Engineer: A leucine on a loop, surrounded by lysines and an arginine, marks this site on the Rho termination factor N-terminal domain-containing protein of Holothuria leucospilota.

The target sequence, possibly a single domain, is MPFNLDKFVASPSVEELDSLKKSEIVKVAKHYGIEFQPLMRKDEIKRYVLEYLVDESILPSTVLETAITVPTDNTFELKRLEMEMNKEIRLKEMEREREKEKEEREMQMQKEKEEREMQMQKGKRGKRNANAKGKRGKRT

The starting 68-residue minibinder is GDFYDYLKEKIAENPDLKEIAQAIAEEMLERDDEEEGEDDEDDDEEDERMQRRAFERALEELERRRRR

Predicted starting complex, target first:
């Protein structure tokens, strides 16, 4: 259901405020001229709005008793968990990049190995056949 | 080090990081229909999604500024 600021202002209710998204609560706070920071948690901004409405005698002070304060530390704890998950994804991407670099180095080493074998074939093809005179000679 | 330690280090190196993140968050809130949150997202999930995106964009902006 689309939010209507004019309807909320005409008849403020805790129930409607509790149903709003953060962007909608921000519009309410801006309407009343309430100072807030955009990175504040939704519950903190909602509390500022409720305190304003109580201070203006629009809502009874009992609504503040039911408003559960969510500590800012809990916000960072949950954000920290999500950031740890993202860190794991980044570490896996870095490991894939290191594996790619390792594969590139192995390809370069194989290329250099093939160049050495090609040079040995140019200069030592006949010698290799001669060196196979005994049992199983070692080859490189 | 985890990402929070990395973020704290970047904040210490660039005091503007938090201010940039606040400006990005304000823009995100004004547009509100561009950030398609999940329908069953609770308040904590909504806050964390916005905070993470705002800080991530702020870090990208700082990286762009430092390369000049």
């Amino acid at each position: 259901m689309p939010f209507n600021l004019d309807k909320f202002v005409a008849s403020p209710s805790v129930e409607e405020l509790d149903s709003l998204k953060k962007s909608e609560i921000v519009k309410v706070a801006k309407h009343y001229g309430i100072e807030f920071q955009p990175l504040m948690r939704k519950d903190e901004i909602k509390r500022y709005v409720l305190e304003y409405l109580v201070d203006e005698s629009i809502l009874p002070s009992t609504v503040l008793e039911t408003a559960i304060t969510v500590p800012t530390d809990n916000t960072f704890e949950l954000k920290r968990l999500e950031m740890e998950m993202n860190k794991e994804i980044r570490l896996k991407e870095m490991e894939r990049e290191r594996e790619k670099e390792k594969e590139e180095r192995e390809m370069q080493m194989q290329k250099e190995k093939e160049e050495r074998e090609m040079q040995m074939q140019k200069g030592k093809r006949g010698k290799r056949n001669a060196n196979a005179k005994g049992k199983r000679g070692k080859r490189t | 080090g985890d990402f929070y330690d990395y973020l704290k280090e970047k904040i210490a190196e660039n005091p503007d990081l938090k201010e940039i993140a606040q400006a990005i968050a304000e823009e995100m809130l004004e547009r509100d229909d561009e950030e398609e949150g999940e329908d069953d997202e609770d308040d904590d999930e909504e806050d964390e999604r916005m905070q993470r995106r705002a800080f991530e964009r702020a870090l990208e902006e700082l990286e762009r500024r430092r390369r000049r």

Analyst: That leucine is target Leu39, and binder helices 2 and 3 lie against it. Every structure and outcome here is a prediction, with no measured affinity behind it.

Engineer: Would a variant with glutamate 19 to methionine and glutamate 34 to aspartate be preferred over the start?

Analyst: No, the start is predicted to bind far better. Neither binder Glu19 in helix 2 nor Glu34 in the loop holds a steady target contact, so contacts don't explain why the variant has no reliable pose.

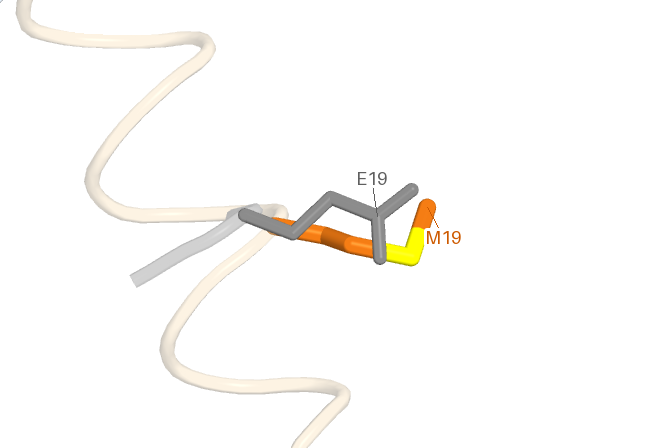
Glutamate 19 to methionine, old side chain gray and new orange, with no target residue near enough to appear in blue. These views use one predicted model apiece and draw its polar contacts as dashes; the text counts only contacts that most of the models share.

Engineer: Can lysine 8 to tyrosine, lysine 18 to methionine and glutamate 35 to leucine be regarded as beneficial?

Analyst: Yes, predicted binding improves, and this becomes the current lead. The pose shifts, and binder Tyr8 in helix 1 rests against target Met83, where lysine had no partner. Position 18 still grazes target Leu39 and position 35 stays free. The aromatic packing may help, but it isn't isolated.

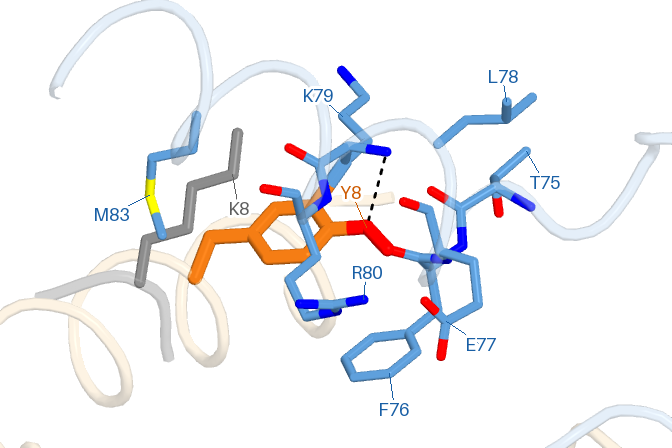
Lysine 8 to tyrosine, with target residues including Phe76 and Met83.

Engineer: Isoleucine 11 to leucine, aspartate 43 to tryptophan and glutamate 46 to aspartate: good idea or bad?

Analyst: Bad idea; modelled binding drops. In a different pose, binder positions 43 and 46 in helix 3 lose their salt bridges to target Lys42, and 46 loses its hydrogen bond to the target Lys22 backbone. Position 11 stops brushing target Met83.

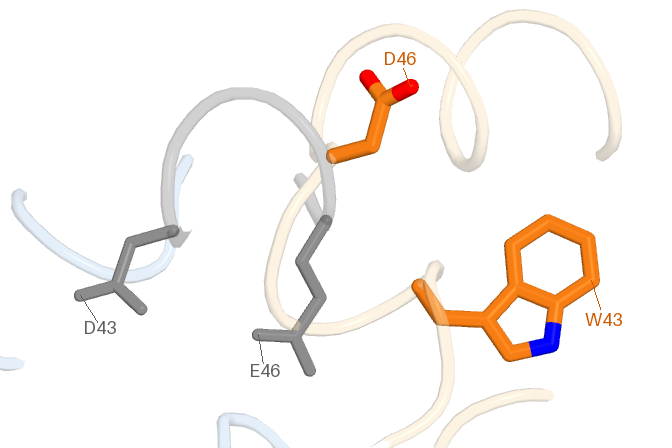
Glutamate 46 to aspartate and aspartate 43 to tryptophan, with no target residue in range.

Engineer: Would aspartate 5 to proline, methionine 18 to arginine and aspartate 47 to proline beat the current lead?

Analyst: No, the lead is expected to bind far better. Binder Asp47 pairs with target Lys22, lies against Arg41 and hydrogen-bonds to the Lys42 backbone, while binder Asp5 and Met18 touch little or nothing. The variant cannot be placed confidently, perhaps because both prolines interrupt helices.

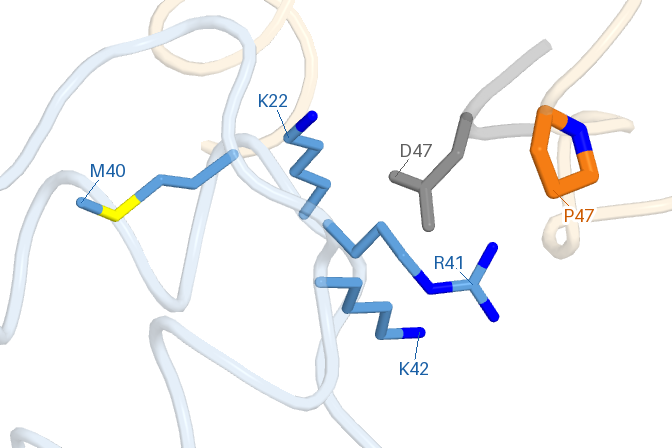
Aspartate 47 to proline on the earlier pose, with target Lys22, Arg41 and Lys42.

Engineer: Is glutamate 34 to aspartate beneficial alone?

Analyst: No, it is predicted to be inconsequential, so the lead stays. Neither acid engages the target from this loop. That points to binder Met19 as the trouble in the first variant, although the background differs.

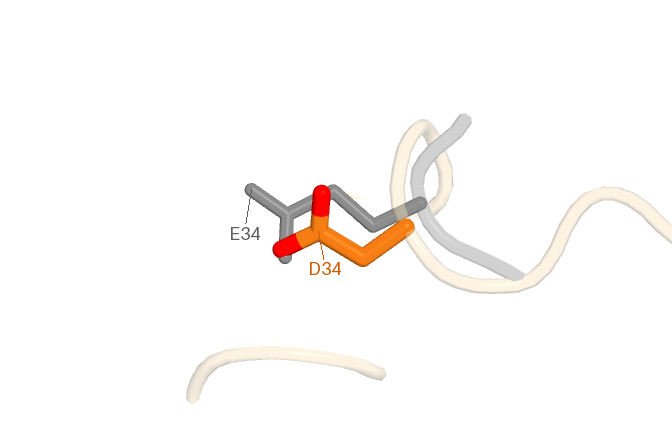
Glutamate 34 to aspartate, with no target residue nearby.

Engineer: Tyrosine 8 to lysine, methionine 18 to lysine and alanine 25 to valine: good or bad?

Analyst: Bad; computed binding falls sharply, with no dependable pose. The lysines replace binder residues that meet target Met83 and graze Leu39. Binder Ala25 fits against target Pro38 and Leu39, where a branched valine may be too bulky. Since the start tolerates both lysines, valine is the likelier cause.

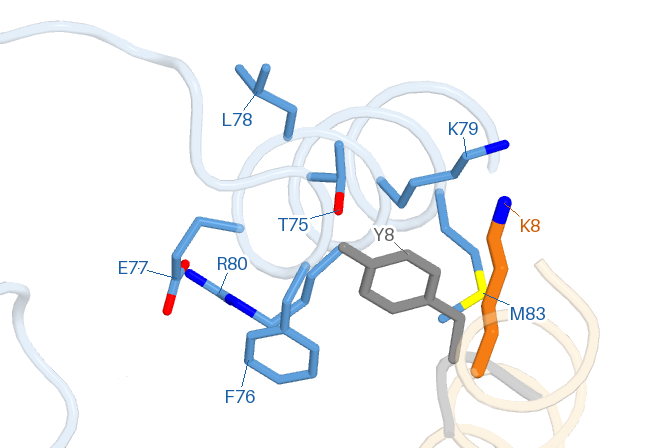
Tyrosine 8 to lysine on the earlier pose, with target residues including Phe76 and Met83.

Engineer: Would glutamate 26 to methionine with glutamine 51 to methionine be preferred?

Analyst: Yes, it is predicted to bind better and becomes the current lead. Binder position 26 gives up a salt bridge to target Lys30 and now covers Phe36 as well as Pro38. Binder position 51 stays against target Leu39 but loses its backbone hydrogen bond, and binder Ala25 leaves target Pro38. Flexible nonpolar side chains plausibly suit this hydrophobic loop enough to repay the lost polar bonds.

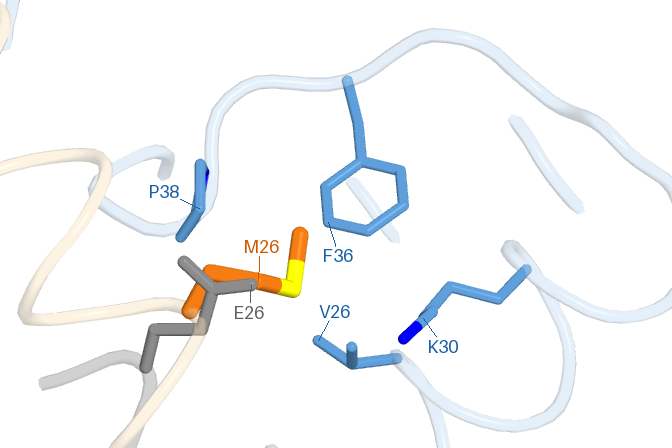
Glutamate 26 to methionine, with target Val26, Lys30, Phe36 and Pro38.

Engineer: Can tyrosine 4 to isoleucine, isoleucine 11 to aspartate and glutamine 22 to tyrosine count as beneficial?

Analyst: No, they are predicted to be strongly detrimental. Binder Tyr22 keeps glutamine's hydrogen bond to target Gln37 but loses the one to the Leu39 backbone. The pose shifts and binder Tyr8 leaves target Glu84. Of the two previously unengaged binder positions, Ile4 only skims target Glu82 and Asp11 touches nothing. The lost bond or the new charge in helix 1 could be responsible.

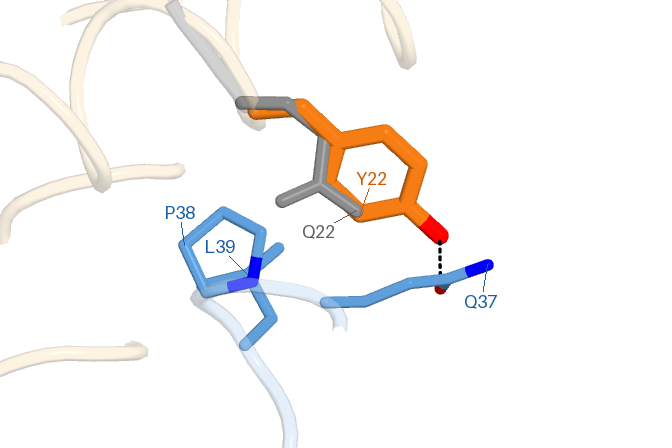
Glutamine 22 to tyrosine, with target Gln37, Pro38 and Leu39.

Engineer: Aspartate 32 to alanine and glutamate 46 to aspartate: good idea or bad?

Analyst: Bad idea; expected affinity drops. Binder Ala32 cannot keep the loop's hydrogen bond to target Ser23, and the shorter binder Asp46 no longer reaches target Lys22 or Lys42. The shifted pose brings binder Asp5 and Tyr8 to target Lys79, apparently without compensating.

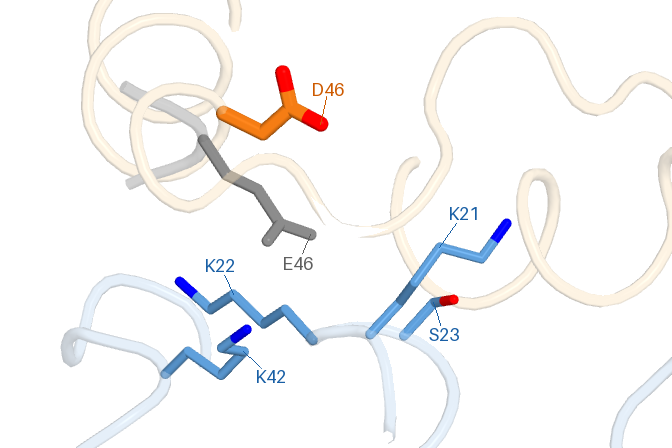
Glutamate 46 to aspartate, with target Lys21, Lys22, Ser23 and Lys42.

Engineer: Would tyrosine 8 to lysine with aspartate 47 to leucine be preferred?

Analyst: No; neither design is predicted to bind better, so the lead stays. Binder Lys8 adds a salt bridge to target Glu84, which tyrosine only rested against. Binder Leu47 exchanges target Lys22, Arg41 and Lys42 for the nonpolar Leu39, Met40 and Leu78, while binder Glu46 loses its polar bonds. Gains and losses may cancel.

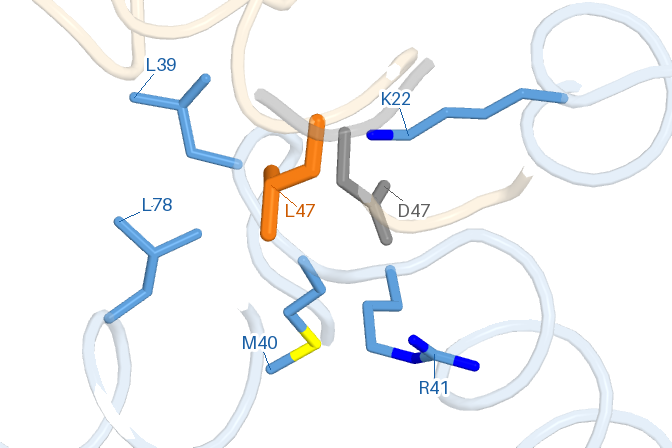
Aspartate 47 to leucine, with target Lys22, Leu39, Met40, Arg41 and Leu78.

Engineer: Are tyrosine 8 to histidine, glutamate 36 to alanine and aspartate 43 to isoleucine beneficial?

Analyst: No, they are computed to be very detrimental, and the pose becomes uncertain. In the lead, binder Tyr8 meets target Glu84, binder Glu36 brushes target Lys21, and binder Asp43 pairs with target Lys42. Isoleucine cannot form that salt bridge, which may contribute.

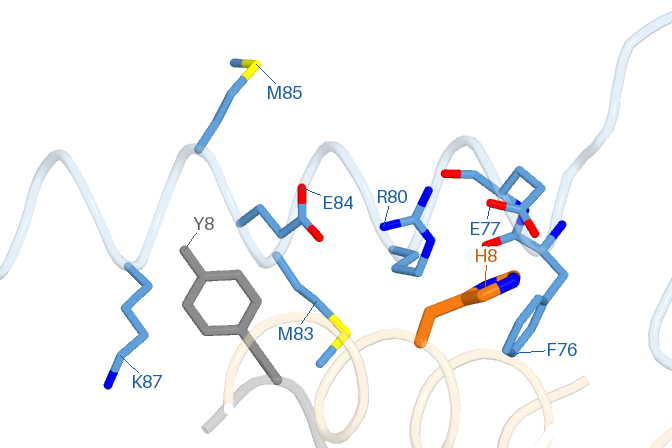
Tyrosine 8 to histidine on the earlier pose, with target residues including Met83 and Glu84.

Engineer: Tyrosine 8 to phenylalanine, alanine 25 to glycine and glutamate 30 to proline: good or bad?

Analyst: Bad; predicted binding drops steeply, without a trustworthy pose. Phenylalanine keeps the ring that met target Glu84, but glycine removes the methyl against target Leu39, and proline removes the acid paired with target Lys30. Those two may also destabilize helix 2.

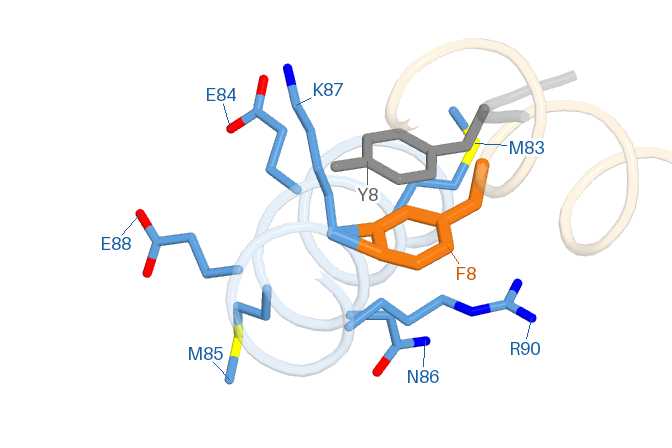
Tyrosine 8 to phenylalanine, with target residues including Met83, Glu84 and Met85.

Engineer: Would aspartate 5 to glutamate with aspartate 16 to glutamate be preferred?

Analyst: No; modelled binding is about equal, and the lead stands. Both binder positions keep their charge and lack steady target contacts. The pose shifts and binder Tyr8 leaves target Glu84, suggesting that contact is dispensable.

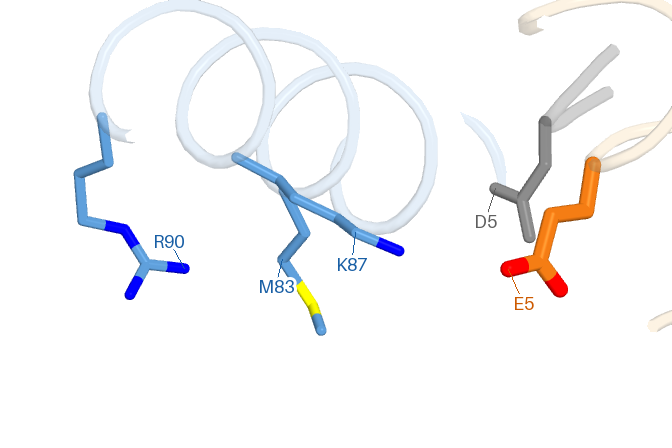
Aspartate 5 to glutamate, with target Met83, Lys87 and Arg90.

Engineer: Can glutamate 46 to arginine with arginine 68 to glutamine be regarded as beneficial?

Analyst: Yes, the pair is predicted to help and gives the new current lead. Contacts explain little: binder Arg46 loses glutamate's links to target Lys22 and Lys42, and terminal position 68 remains free, though binder Ala25 regains target Pro38. So losing the Glu46 contacts may not be what hurts the earlier Asp46 variants.

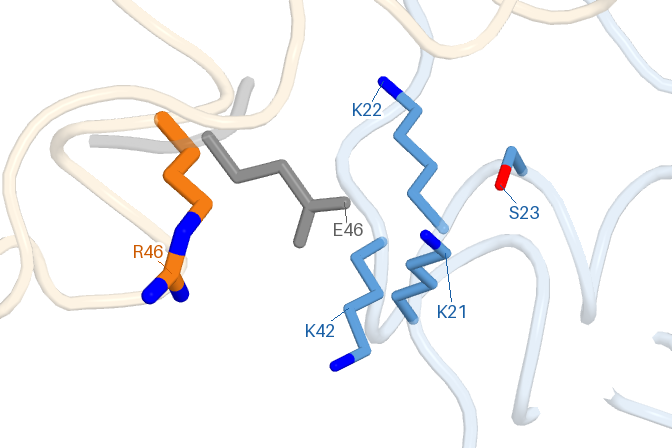
Glutamate 46 to arginine, with target Lys21, Lys22, Ser23 and Lys42.

Engineer: Isoleucine 11 to leucine by itself: good idea or bad?

Analyst: Good idea; predicted affinity rises, and this becomes the current lead. Binder position 11 moves from target Met85 to a light touch on Leu39. In the shifted pose, binder Tyr4 lies against target Arg41 and hydrogen-bonds to the Leu39 and Arg41 backbones, while binder Phe55 leaves target Leu39. Moving the side-chain branch may let helix 1 settle onto the loop. It also suggests Leu11 isn't at fault in the third variant.

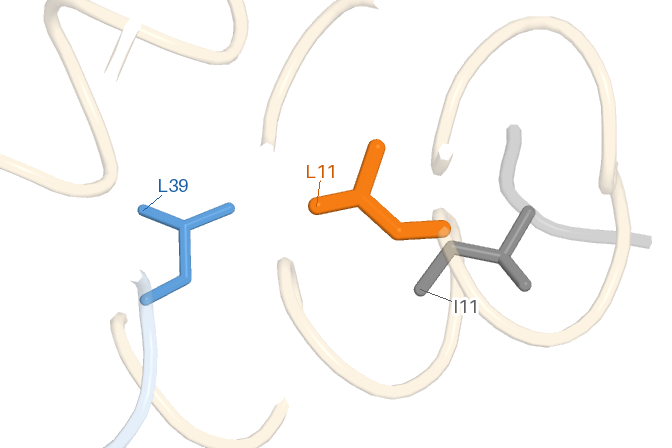
Isoleucine 11 to leucine, with target Leu39.

Engineer: Would aspartate 5 to proline with aspartate 47 to glutamate be preferred?

Analyst: No, the lead is predicted to bind far better. Binder Glu47 keeps aspartate's contacts, but Pro5 loses a salt bridge to target Arg41. As the pose shifts, binder Tyr4 and Tyr8 lose hydrogen bonds to target Leu39 and Gln37, respectively. Proline disturbing helix 1 seems the likelier explanation.

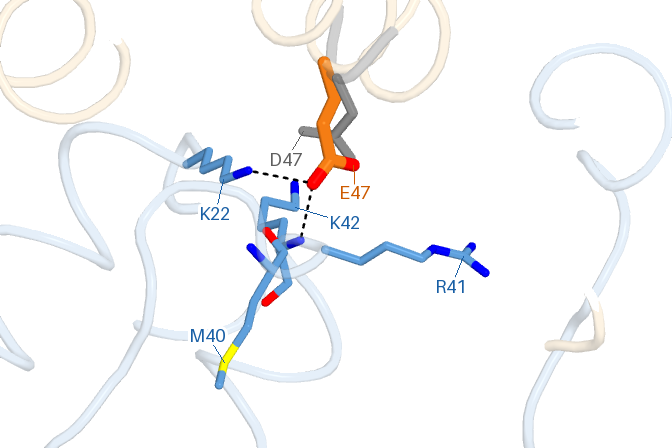
Aspartate 47 to glutamate, with target Lys22, Met40, Arg41 and Lys42.

Engineer: Is glutamate 34 to aspartate with methionine 50 to valine beneficial?

Analyst: No, it is expected to be detrimental. Binder Met50 in helix 3 lightly touches target Lys22, Pro38 and Leu39, whereas valine reaches only Leu39. Binder Asp34 still contacts nothing and is neutral alone in an earlier lead, so the shorter, less helix-friendly valine probably accounts for the drop.

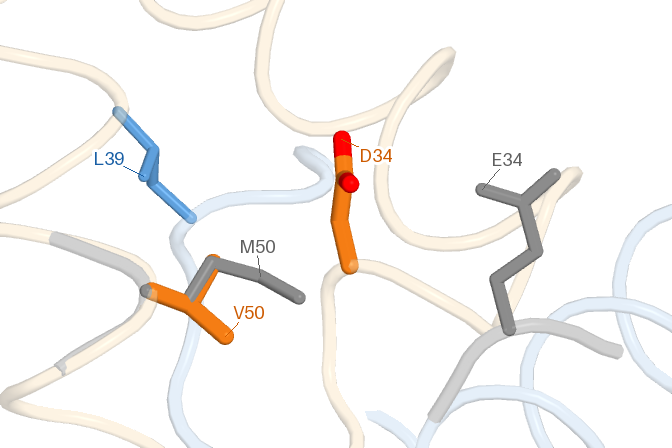
Methionine 50 to valine and glutamate 34 to aspartate, with target Leu39.

Engineer: Glycine 1 to glutamate: good or bad?

Analyst: Bad; computed binding drops. The binder Gly1 backbone hydrogen-bonds to target Arg41, while glutamate forms a salt bridge there and bonds to target Asn74. Binder Asp5 and Tyr8 gain contacts in the shifted pose, but Asp5 loses target Arg41 and binder Tyr4 loses both bonds to the target backbone. The new acid may compete for the arginine and displace a better arrangement.

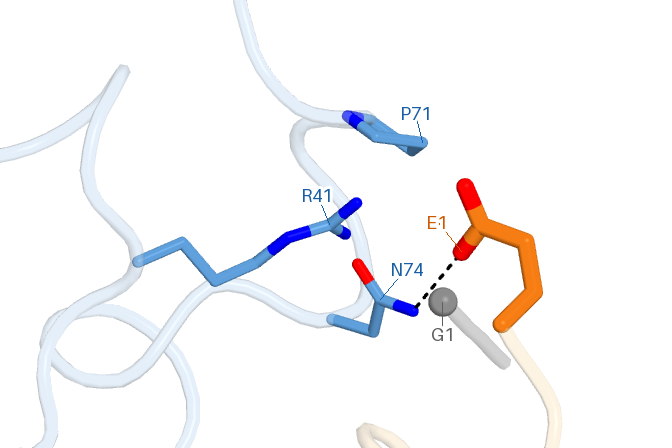
Glycine 1 to glutamate, with target Arg41, Pro71 and Asn74.

Engineer: Would arginine 52 to leucine with glutamate 56 to isoleucine be preferred?

Analyst: No, the lead is predicted to bind far better, and the variant has no credible pose. Neither original residue steadily touches the target, so contacts don't explain it. Their opposite charges, a turn apart, might stabilize binder helix 3.

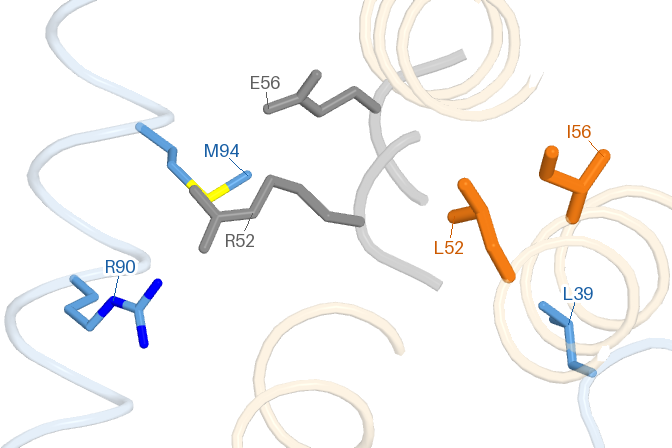
Arginine 52 to leucine and glutamate 56 to isoleucine on the earlier pose, with target Leu39, Arg90 and Met94.

Engineer: Which design comes out best overall?

Analyst: The one carrying Tyr8, Leu11, Met18, Met26, Leu35, Arg46, Met51 and Gln68. It is predicted to bind far better than the start, with a confident interface.

Its sequence is GDFYDYLYEKLAENPDLMEIAQAIAMEMLERDDELEGEDDEDDDERDERMMRRAFERALEELERRRRQ

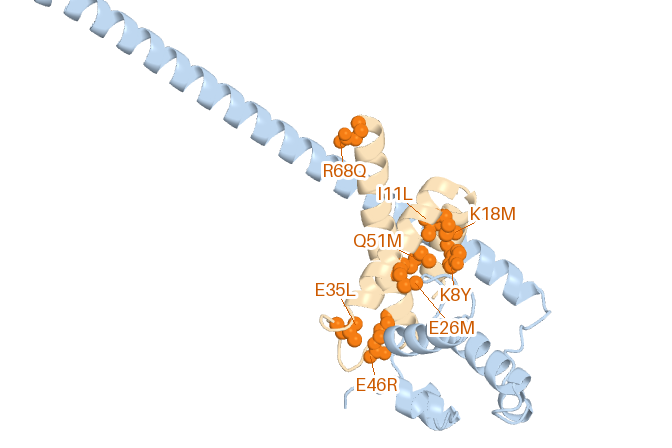
The final complex, target pale blue and binder pale orange, with side chains that differ from the start as orange spheres.

Engineer: What does this target want from a binder?

Analyst: The predictions favor nonpolar cover for target Phe36, Pro38 and Leu39, supplied by a small binder Ala25 alongside Met26, Leu29 and Met51. They favor hydrogen bonds to the same loop from binder Tyr4, Tyr8 and Gln22, with leucine at 11. Around that center, acids meet the target's positive charges: binder Asp5 and Asp44 at target Arg41, and binder Glu30, Asp32, Asp43 and Asp47 at target Lys30, Lys21, Lys42 and Lys22, respectively. Not every salt bridge is needed, since improved variants give up those at binder positions 26 and 46.

The predictions disfavor glutamate at binder position 1. Less certainly, because the changes come in groups, they disfavor prolines in helices, valine or glycine at 25, hydrophobic residues at 43, valine at 50, and nonpolar replacements for the charged helix residues 19, 52 and 56.